The target is the UPF0325 protein VFMJ11_2099 from Aliivibrio fischeri.

Target sequence: MYPHLVSLGISEPEKIERYSLRQEAHKDILKIYFSKQKGELFAKSVKFKYPRQVKNVLVDSGSHRYKETTEINRNLTLIIDELNKITRPEKETPTDVKKKILKDLRHLEKVVASKIEEIEKDLEKL

Starting minibinder sequence: GDHLDMTAADRALAQLVEDLLDELETLIRNGKFPPRTRRRALRLIAKSRRAGDRARKAKNRRAYRRALRRLIRLARQLIRIVA

Predicted starting complex, target first:
């Protein structure tokens, strides 16, 4: 049972296919994607925004020195834990995650380098 | 002379970059990394998003190339952190 997802108004958590999480300034953006239903052209998604809490954290009690930090919303953390139970492959290892990250980074590098080469050919016409 | 008219292909590249950065951020946030490593990687993702924005908004070919070169440099830094 997924009480935190249900509290967001998600009545069928089992239909969740994937999610993404990104930070924009002092907010976290959660986007949840559902499996495509019969007769639908596009999969449905919903978006939630969670402000981070700004806190002053003591770094040296002897000098009373503080620094400003931001923290992820606690309810968002609980929601992510439930989403991971639904979407994360069983037995995915830290090595598997690392390989996915490296694959994405090399894909990014390849497509950007290809565009740079195209632009450089255009600039040679000057 | 160095004016840039963005094509459909350029907009598709911009969307692909944003999608890859979103997937990367999600993987990094959920990965089992030391907190210092995760924090450094997420800062590089944020810088990469800004470079992608500059590329999308570029008005000339030199500005576009400059932003894309920044993206590659940031991607290579991320590879070194994760590898």
């Amino acid at each position: 049972m997924y009480p935190h997802l249900v509290s967001l108004g998600i009545s069928e958590p089992e239909k969740i296919e994937r999610y993404s999480l990104r930070q924009e300034a002092h907010k976290d953006i959660l986007k949840i994607y559902f499996s495509k239903q019969k007769g639908e052209l596009f999969a449905k998604s919903v978006k939630f925004k969670y402000p981070r809490q700004v806190k002053n954290v003591l770094v040296d009690s002897g000098s009373h020195r503080y620094k400003e930090t931001t923290e992820i919303n606690r309810n968002l953390t609980l929601i992510i834990d439930e989403l991971n139970k639904i979407t994360r492959p069983e037995k995915e290892t830290p090595t598997d995650v690392k390989k996915k990250i490296l694959k994405d980074l090399r894909h990014l590098e390849k497509v950007v380098a290809s565009k740079i080469e195209e632009i450089e050919k255009d600039l040679e016409k000057l | 002379g160095d004016h840039l008219d963005m094509t459909a292909a350029d907009r598709a590249l911009a969307q692909l970059v944003e999608d890859l950065l979103d997937e990367l951020e999600t993987l990094i946030r959920n990965g089992k990394f030391p907190p210092r490593t995760r924090r450094r990687a997420l800062r590089l993702i944020a810088k990469s998003r800004r470079a992608g924005d500059r590329a999308r908004k570029a008005k000339n070919r030199r500005a576009y190339r400059r932003a894309l070169r920044r993206l590659i440099r940031l991607a290579r830094q991320l590879i070194r952190i994760v590898a």

Every structure and binding effect described here is computed rather than measured.

## Round 1: R61H

The starting design is the first reference, the best design so far, on which replacements are made. Its Arg61, in helix 3, forms a salt bridge with target Asp122 and touches target Leu123. The R61H variant looks, in the prediction, like neither a better nor a worse binder. Histidine rests against target Ile119 and Leu123, which may offset the lost charge pair.

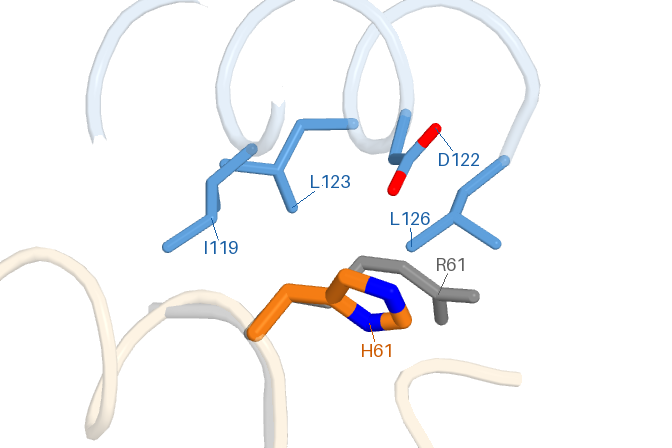
R61H, with the old side chain gray, the new one orange, and target Ile119, Asp122, Leu123 and Leu126 blue. Only one of the repeated predictions is pictured each time, with dashes for its possible hydrogen bonds; the text follows the consensus of the predictions, so the two can differ.

## Round 2: D2Y+V17M

Binder Asp2 grazes target Leu123, while Val17, in binder helix 1, meets target Leu108. In summary, D2Y+V17M is a predicted neutral change. The tyrosine reaches target Leu123 and Leu126, and the methionine adds target Val112. Binder Ile72, however, loses target Val112 and Ile116, so packing seems merely redistributed.

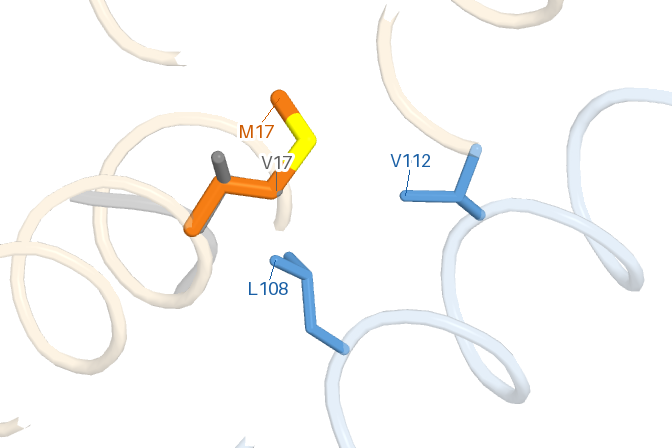
V17M beside target Leu108 and Val112.

## Round 3: L27I+L71V

Binder Leu27 lies against target Val97, Lys100 and Ile101, and binder Leu71 against target Val112. What L27I+L71V does, basically, is leave predicted binding as it was. Isoleucine gives up target Val97, and the shorter valine hardly reaches the target. A new salt bridge from binder Glu23 to target Lys100 may compensate.

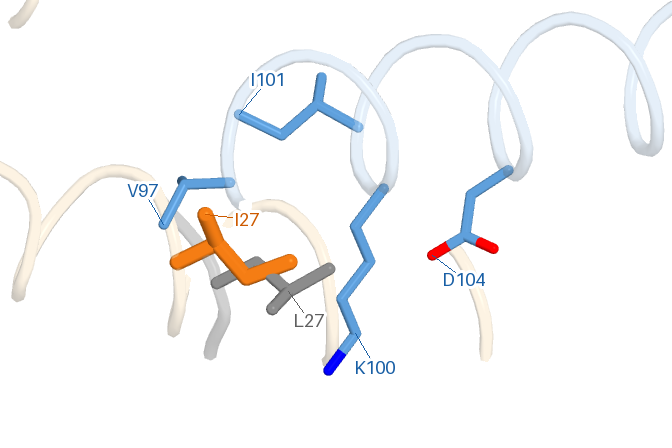
L27I with target Val97, Lys100, Ile101 and Asp104.

## Round 4: E18W

Glu18, in binder helix 1, has no lasting target contact. Carrying E18W, the binder is expected to attach about as firmly as the reference. Tryptophan only brushes target Arg22, probably burying too little surface to matter.

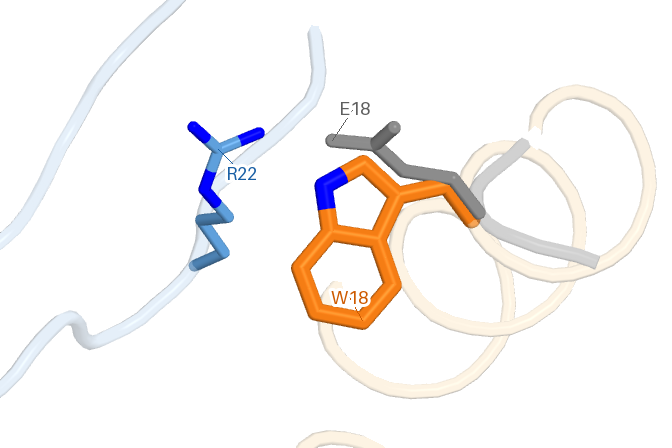
E18W near target Arg22.

## Round 5: R61K+R69N

Binder Arg61 and Arg69 form salt bridges with target Asp122 and Glu120, respectively. In the R61K+R69N variant, the modelled hold on the target is essentially unchanged. Lysine still touches target Asp122 and Leu123, and asparagine skims target Ile116. Both bridges vanish, suggesting that they contribute little, as is common for charge pairs exposed to water.

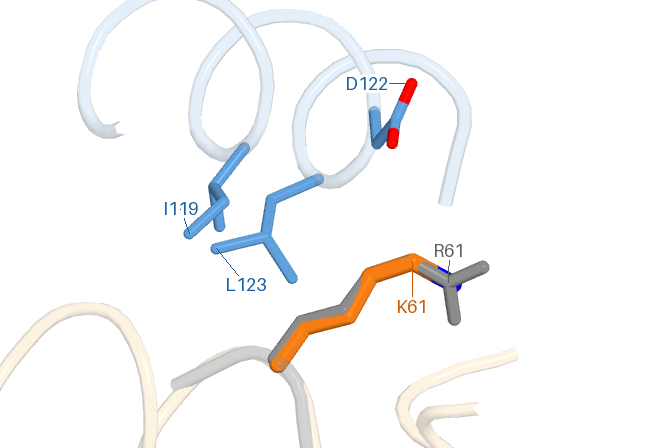
R61K with target Ile119, Asp122 and Leu123.

## Round 6: L20Y

Leu20, in binder helix 1, sits against target Asp104, His107 and Leu108. The L20Y variant is predicted to bind about as well as the reference. Tyrosine keeps these neighbours and hydrogen-bonds to the histidine, but binder Leu13, Leu16 and Leu24 lose some packing, perhaps cancelling the gain.

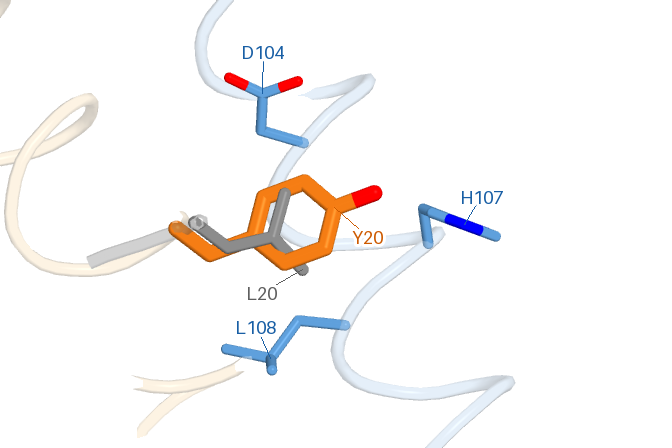
L20Y among target Asp104, His107 and Leu108.

## Round 7: R61M+I79M

Binder Arg61 pairs with target Asp122; farther along helix 3, binder Ile79 contacts target Leu102 and Leu105. The computed verdict on R61M+I79M is a neutral change. Binder Met61 meets target Ile119 and Leu123, and binder Met79 adds target Glu109. Losing the salt bridge and some packing elsewhere may balance these additions.

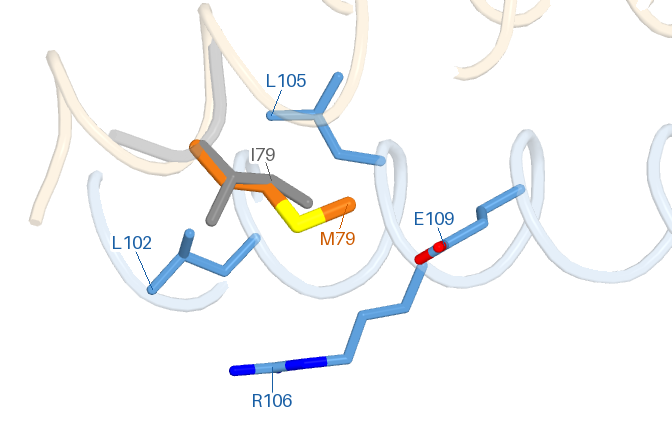
I79M with target Leu102, Leu105, Arg106 and Glu109.

## Round 8: V82I

Val82, at the end of binder helix 3, touches target Lys98, Ile101 and Leu102, and its backbone hydrogen-bonds to that lysine. V82I basically leaves predicted binding where it was. Isoleucine keeps the same neighbours without the hydrogen bond, so its extra carbon apparently brings no net benefit here.

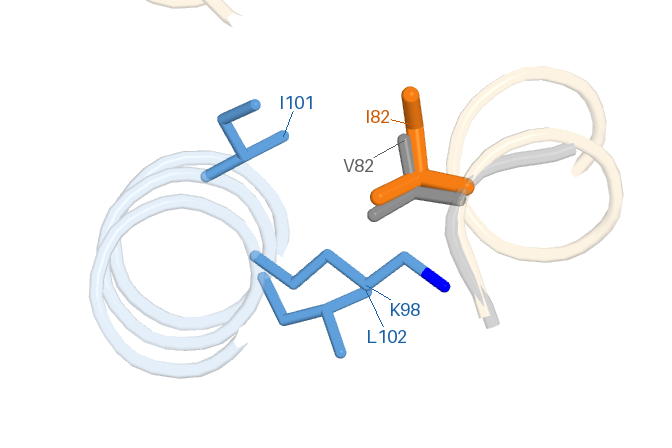
V82I beside target Lys98, Ile101 and Leu102.

## Round 9: R65S

Binder Arg65 lies along target Glu120 and Leu123. With R65S, the binder is expected to attach with much the same firmness. Serine scarcely reaches the target, but binder Arg69 now meets target Ile116 and binder Asp2 meets target Leu126, possibly making up the difference.

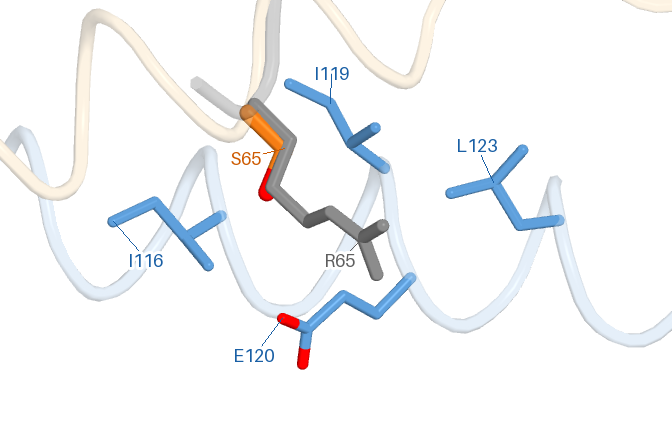
R65S with target Ile116, Ile119, Glu120 and Leu123.

## Round 10: V17I+A83Q

Binder Val17 touches target Leu108, and the backbone of the binder's terminal Ala83 hydrogen-bonds to target Lys98. In this variant, the predicted hold is about the same. Isoleucine adds target Val112, while glutamine loses the hydrogen bond and binder Asp22 loses its bridge to target Arg22. Gains and losses plausibly cancel, and the starting design remains the reference.

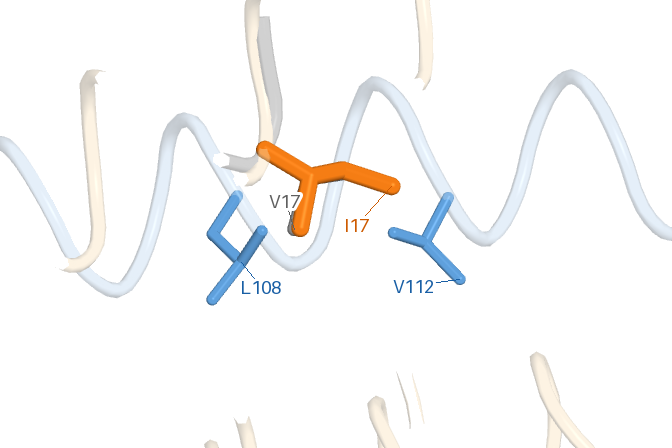
V17I beside target Leu108 and Val112.

## Round 11: E23Y

Glu23, in binder helix 1, sits close to another negative charge, target Asp104. The E23Y variant looks, by computation, like a slightly better binder and becomes the reference. Tyrosine leans on target Arg18, binder Glu18 and Asp19 form salt bridges with target Lys31, and binder Asp19 also meets target Tyr33. Relief of repulsion and these new contacts with the target's strands probably just outweigh losses elsewhere.

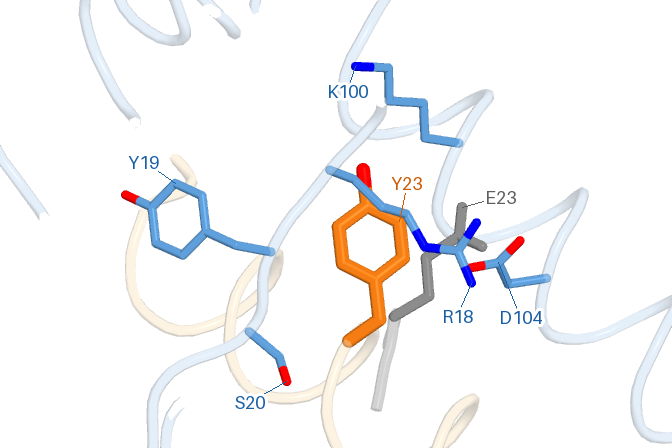
E23Y with target Arg18, Tyr19, Ser20, Lys100 and Asp104.

## Round 12: I79M+A83Q

In the new reference, binder Ile79 contacts target Leu102, Leu105 and Arg106, while binder Ala83 only grazes target Lys98 and Leu102. In summary, I79M+A83Q is a predicted improvement, and both replacements are carried forward.

Methionine keeps both leucines, and glutamine settles against target Leu102. Longer, flexible side chains may fit this hydrophobic patch better. Each replacement appeared earlier in a neutral pair, so the benefit may depend on their combination or on E23Y, and neither can be credited alone.

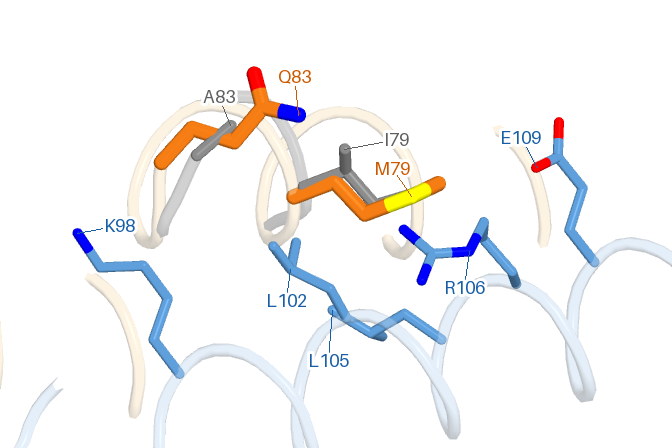
I79M+A83Q with target Lys98, Leu102, Leu105, Arg106 and Glu109.

## Round 13: L16E+L20S

Binder Leu16 touches target Phe42, His107 and Val111, and binder Leu20 touches target Asp104 and Leu108. What L16E+L20S does is reduce predicted binding, so the reference stays. Glutamate hydrogen-bonds to target His107 and serine to target Asp104. Polar groups must shed water to form such bonds, which probably fail to repay the lost hydrophobic packing.

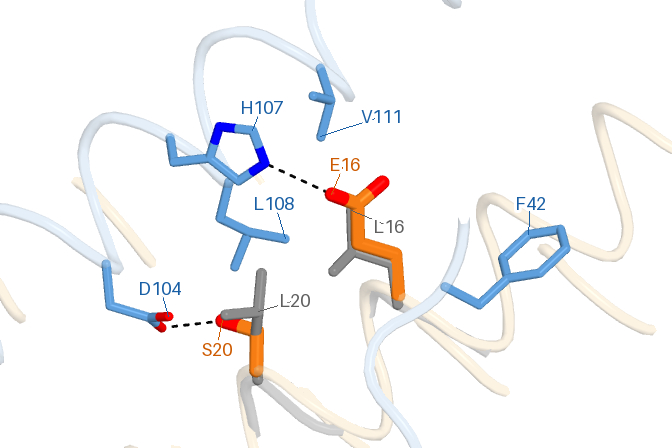
L16E+L20S with target Phe42, Asp104, His107, Leu108 and Val111.

## Round 14: L16Q+V82I

Binder Leu16 again starts against target Phe42, His107 and Val111, and binder Val82 against target Lys98, Ile101 and Leu102. Carrying L16Q+V82I, the binder is expected to attach more firmly, and this variant becomes the reference.

Glutamine only skims target Phe42, while isoleucine keeps the valine's neighbours. Binder Tyr23 gains a hydrogen bond to target Lys100, and binder Phe33 reaches target Val97. The binder may sit a little differently, but the contacts do not clearly explain the gain. V82I alone was neutral on an earlier reference, which does not settle its share here.

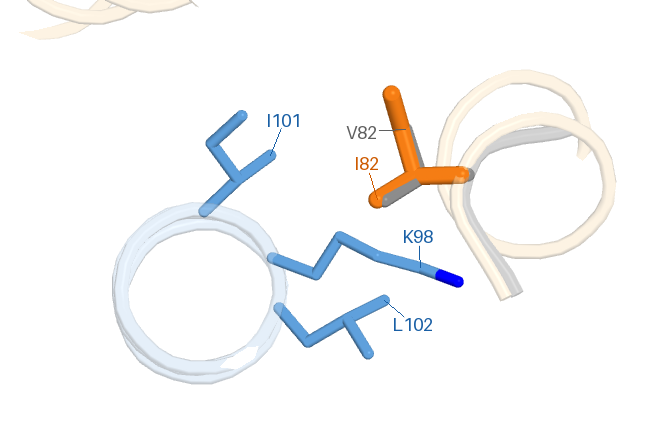
V82I among target Lys98, Ile101 and Leu102.

## Round 15: E25D+A75L

Binder Glu25 forms a salt bridge with target Arg22, and Ala75, in binder helix 3, hardly reaches target Leu105 and Leu108. In the E25D+A75L variant, the modelled hold is weaker, and neither replacement is kept. Leucine meets target Leu108, but the shorter aspartate loses the bridge, and binder Tyr23 loses its hydrogen bond. Either the missing charge pair or the added bulk could be responsible.

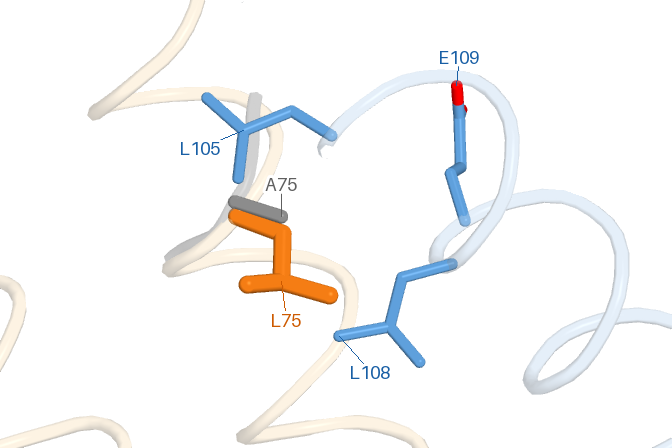
A75L with target Leu105, Leu108 and Glu109.

## Round 16: D5N+T26D

Asp5, in a binder loop, has no stable target contact. Binder Thr26 touches target Ser20 and hydrogen-bonds to the backbone of target Leu21. The D5N+T26D variant looks like a worse binder in the prediction and is set aside.

Asparagine also stays clear of the target. Binder Asp26 gains a salt bridge with target Arg18 but loses the backbone bond, while binder Glu18 and Asp19 lose contacts with target Lys31 and Tyr33, respectively. Disturbed binding along the strands is a likely cause, although the replacements are not tested separately.

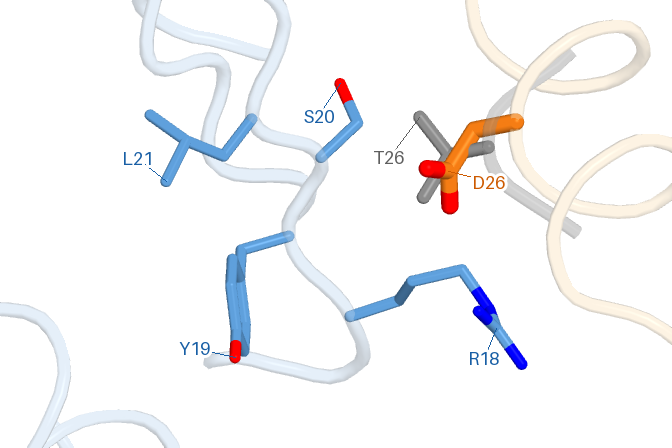
T26D with target Arg18, Tyr19, Ser20 and Leu21.

## Round 17: N60T+A75L

Asn60, in a binder loop, makes no persistent target contact, and binder Ala75 lies just within reach of target Leu105 and Leu108. The computed verdict on N60T+A75L is a setback, so the reference stands. Threonine finds no partner, leucine again meets target Leu108, and binder Arg61 and Arg65 lose contacts. Both pairs containing A75L fare worse, suggesting, without proof, that bulk here shifts how the helices meet.

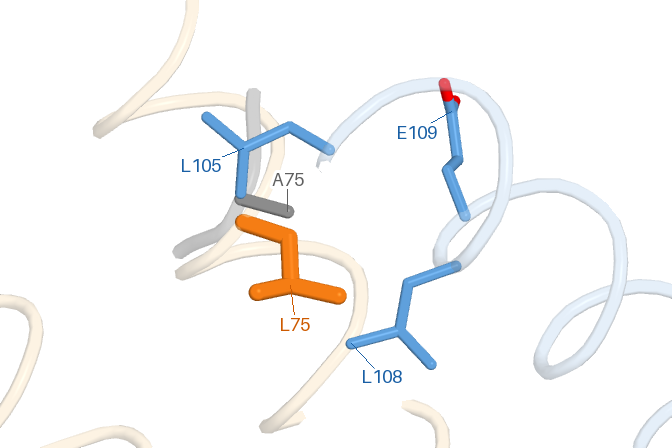
A75L beside target Leu105, Leu108 and Glu109.

## Round 18: L20S

Binder Leu20 rests against target Asp104 and Leu108. What L20S does is reduce predicted binding sharply, and it is not kept. Serine hydrogen-bonds to target Asp104 but leaves target Leu108, and binder Asp19 and Tyr23 lose hydrogen bonds. Since tyrosine was tolerated earlier, this position probably needs a large side chain with substantial nonpolar surface.

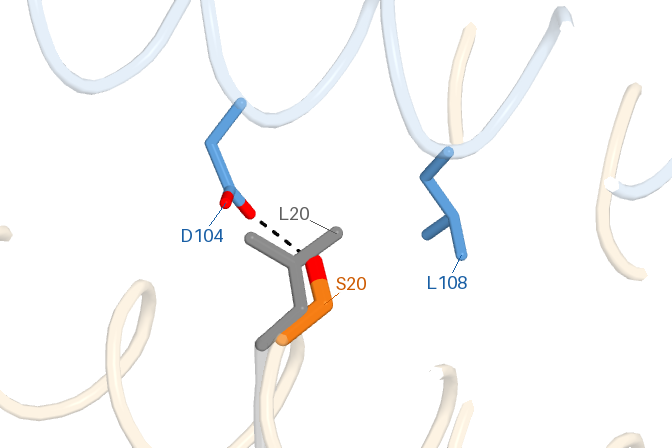
L20S with target Asp104 and Leu108.

## The best design and what the target favors

The best design carries L16Q+E23Y+I79M+V82I+A83Q. It is predicted to bind far better than the start, and its interface is modelled with confidence.

Final sequence: GDHLDMTAADRALAQQVEDLLDYLETLIRNGKFPPRTRRRALRLIAKSRRAGDRARKAKNRRAYRRALRRLIRLARQLMRIIQ

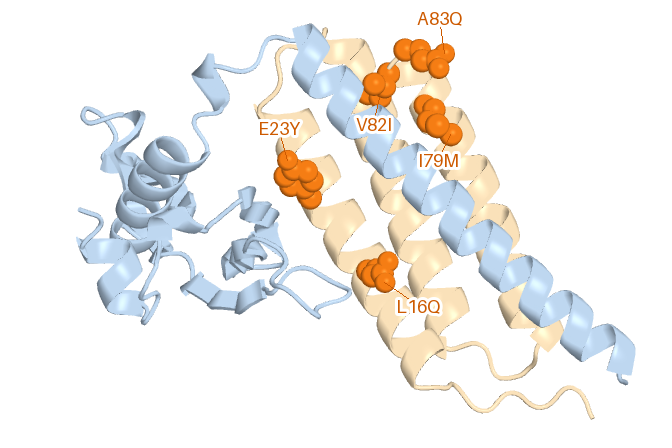
The final complex, with the target pale blue, the binder pale orange, and side chains that differ from the start as orange spheres.

The predictions favor a hydrophobic face along the target's helical surface from Val97 to Leu123, supplied by binder Leu20, Leu24, Leu27, Phe33, Tyr64, Leu68, Ile72, Leu78, Met79 and Ile82. The evidence for a large packing side chain is clearest at binder position 20. Glutamines at binder positions 16 and 83 are favored together with their partner replacements.

Against the target's strands, the predictions favor acidic residues at binder positions 18, 19, 22 and 25, facing target Lys31 and Arg22. Beside these, they favor an uncharged tyrosine at 23 and a hydrogen-bonding threonine at 26, while binder positions 61, 65 and 69 tolerate the replacements tried. They weigh most heavily against a small polar residue at binder position 20 and, less certainly, against bulk at 75 or aspartate at 25 or 26.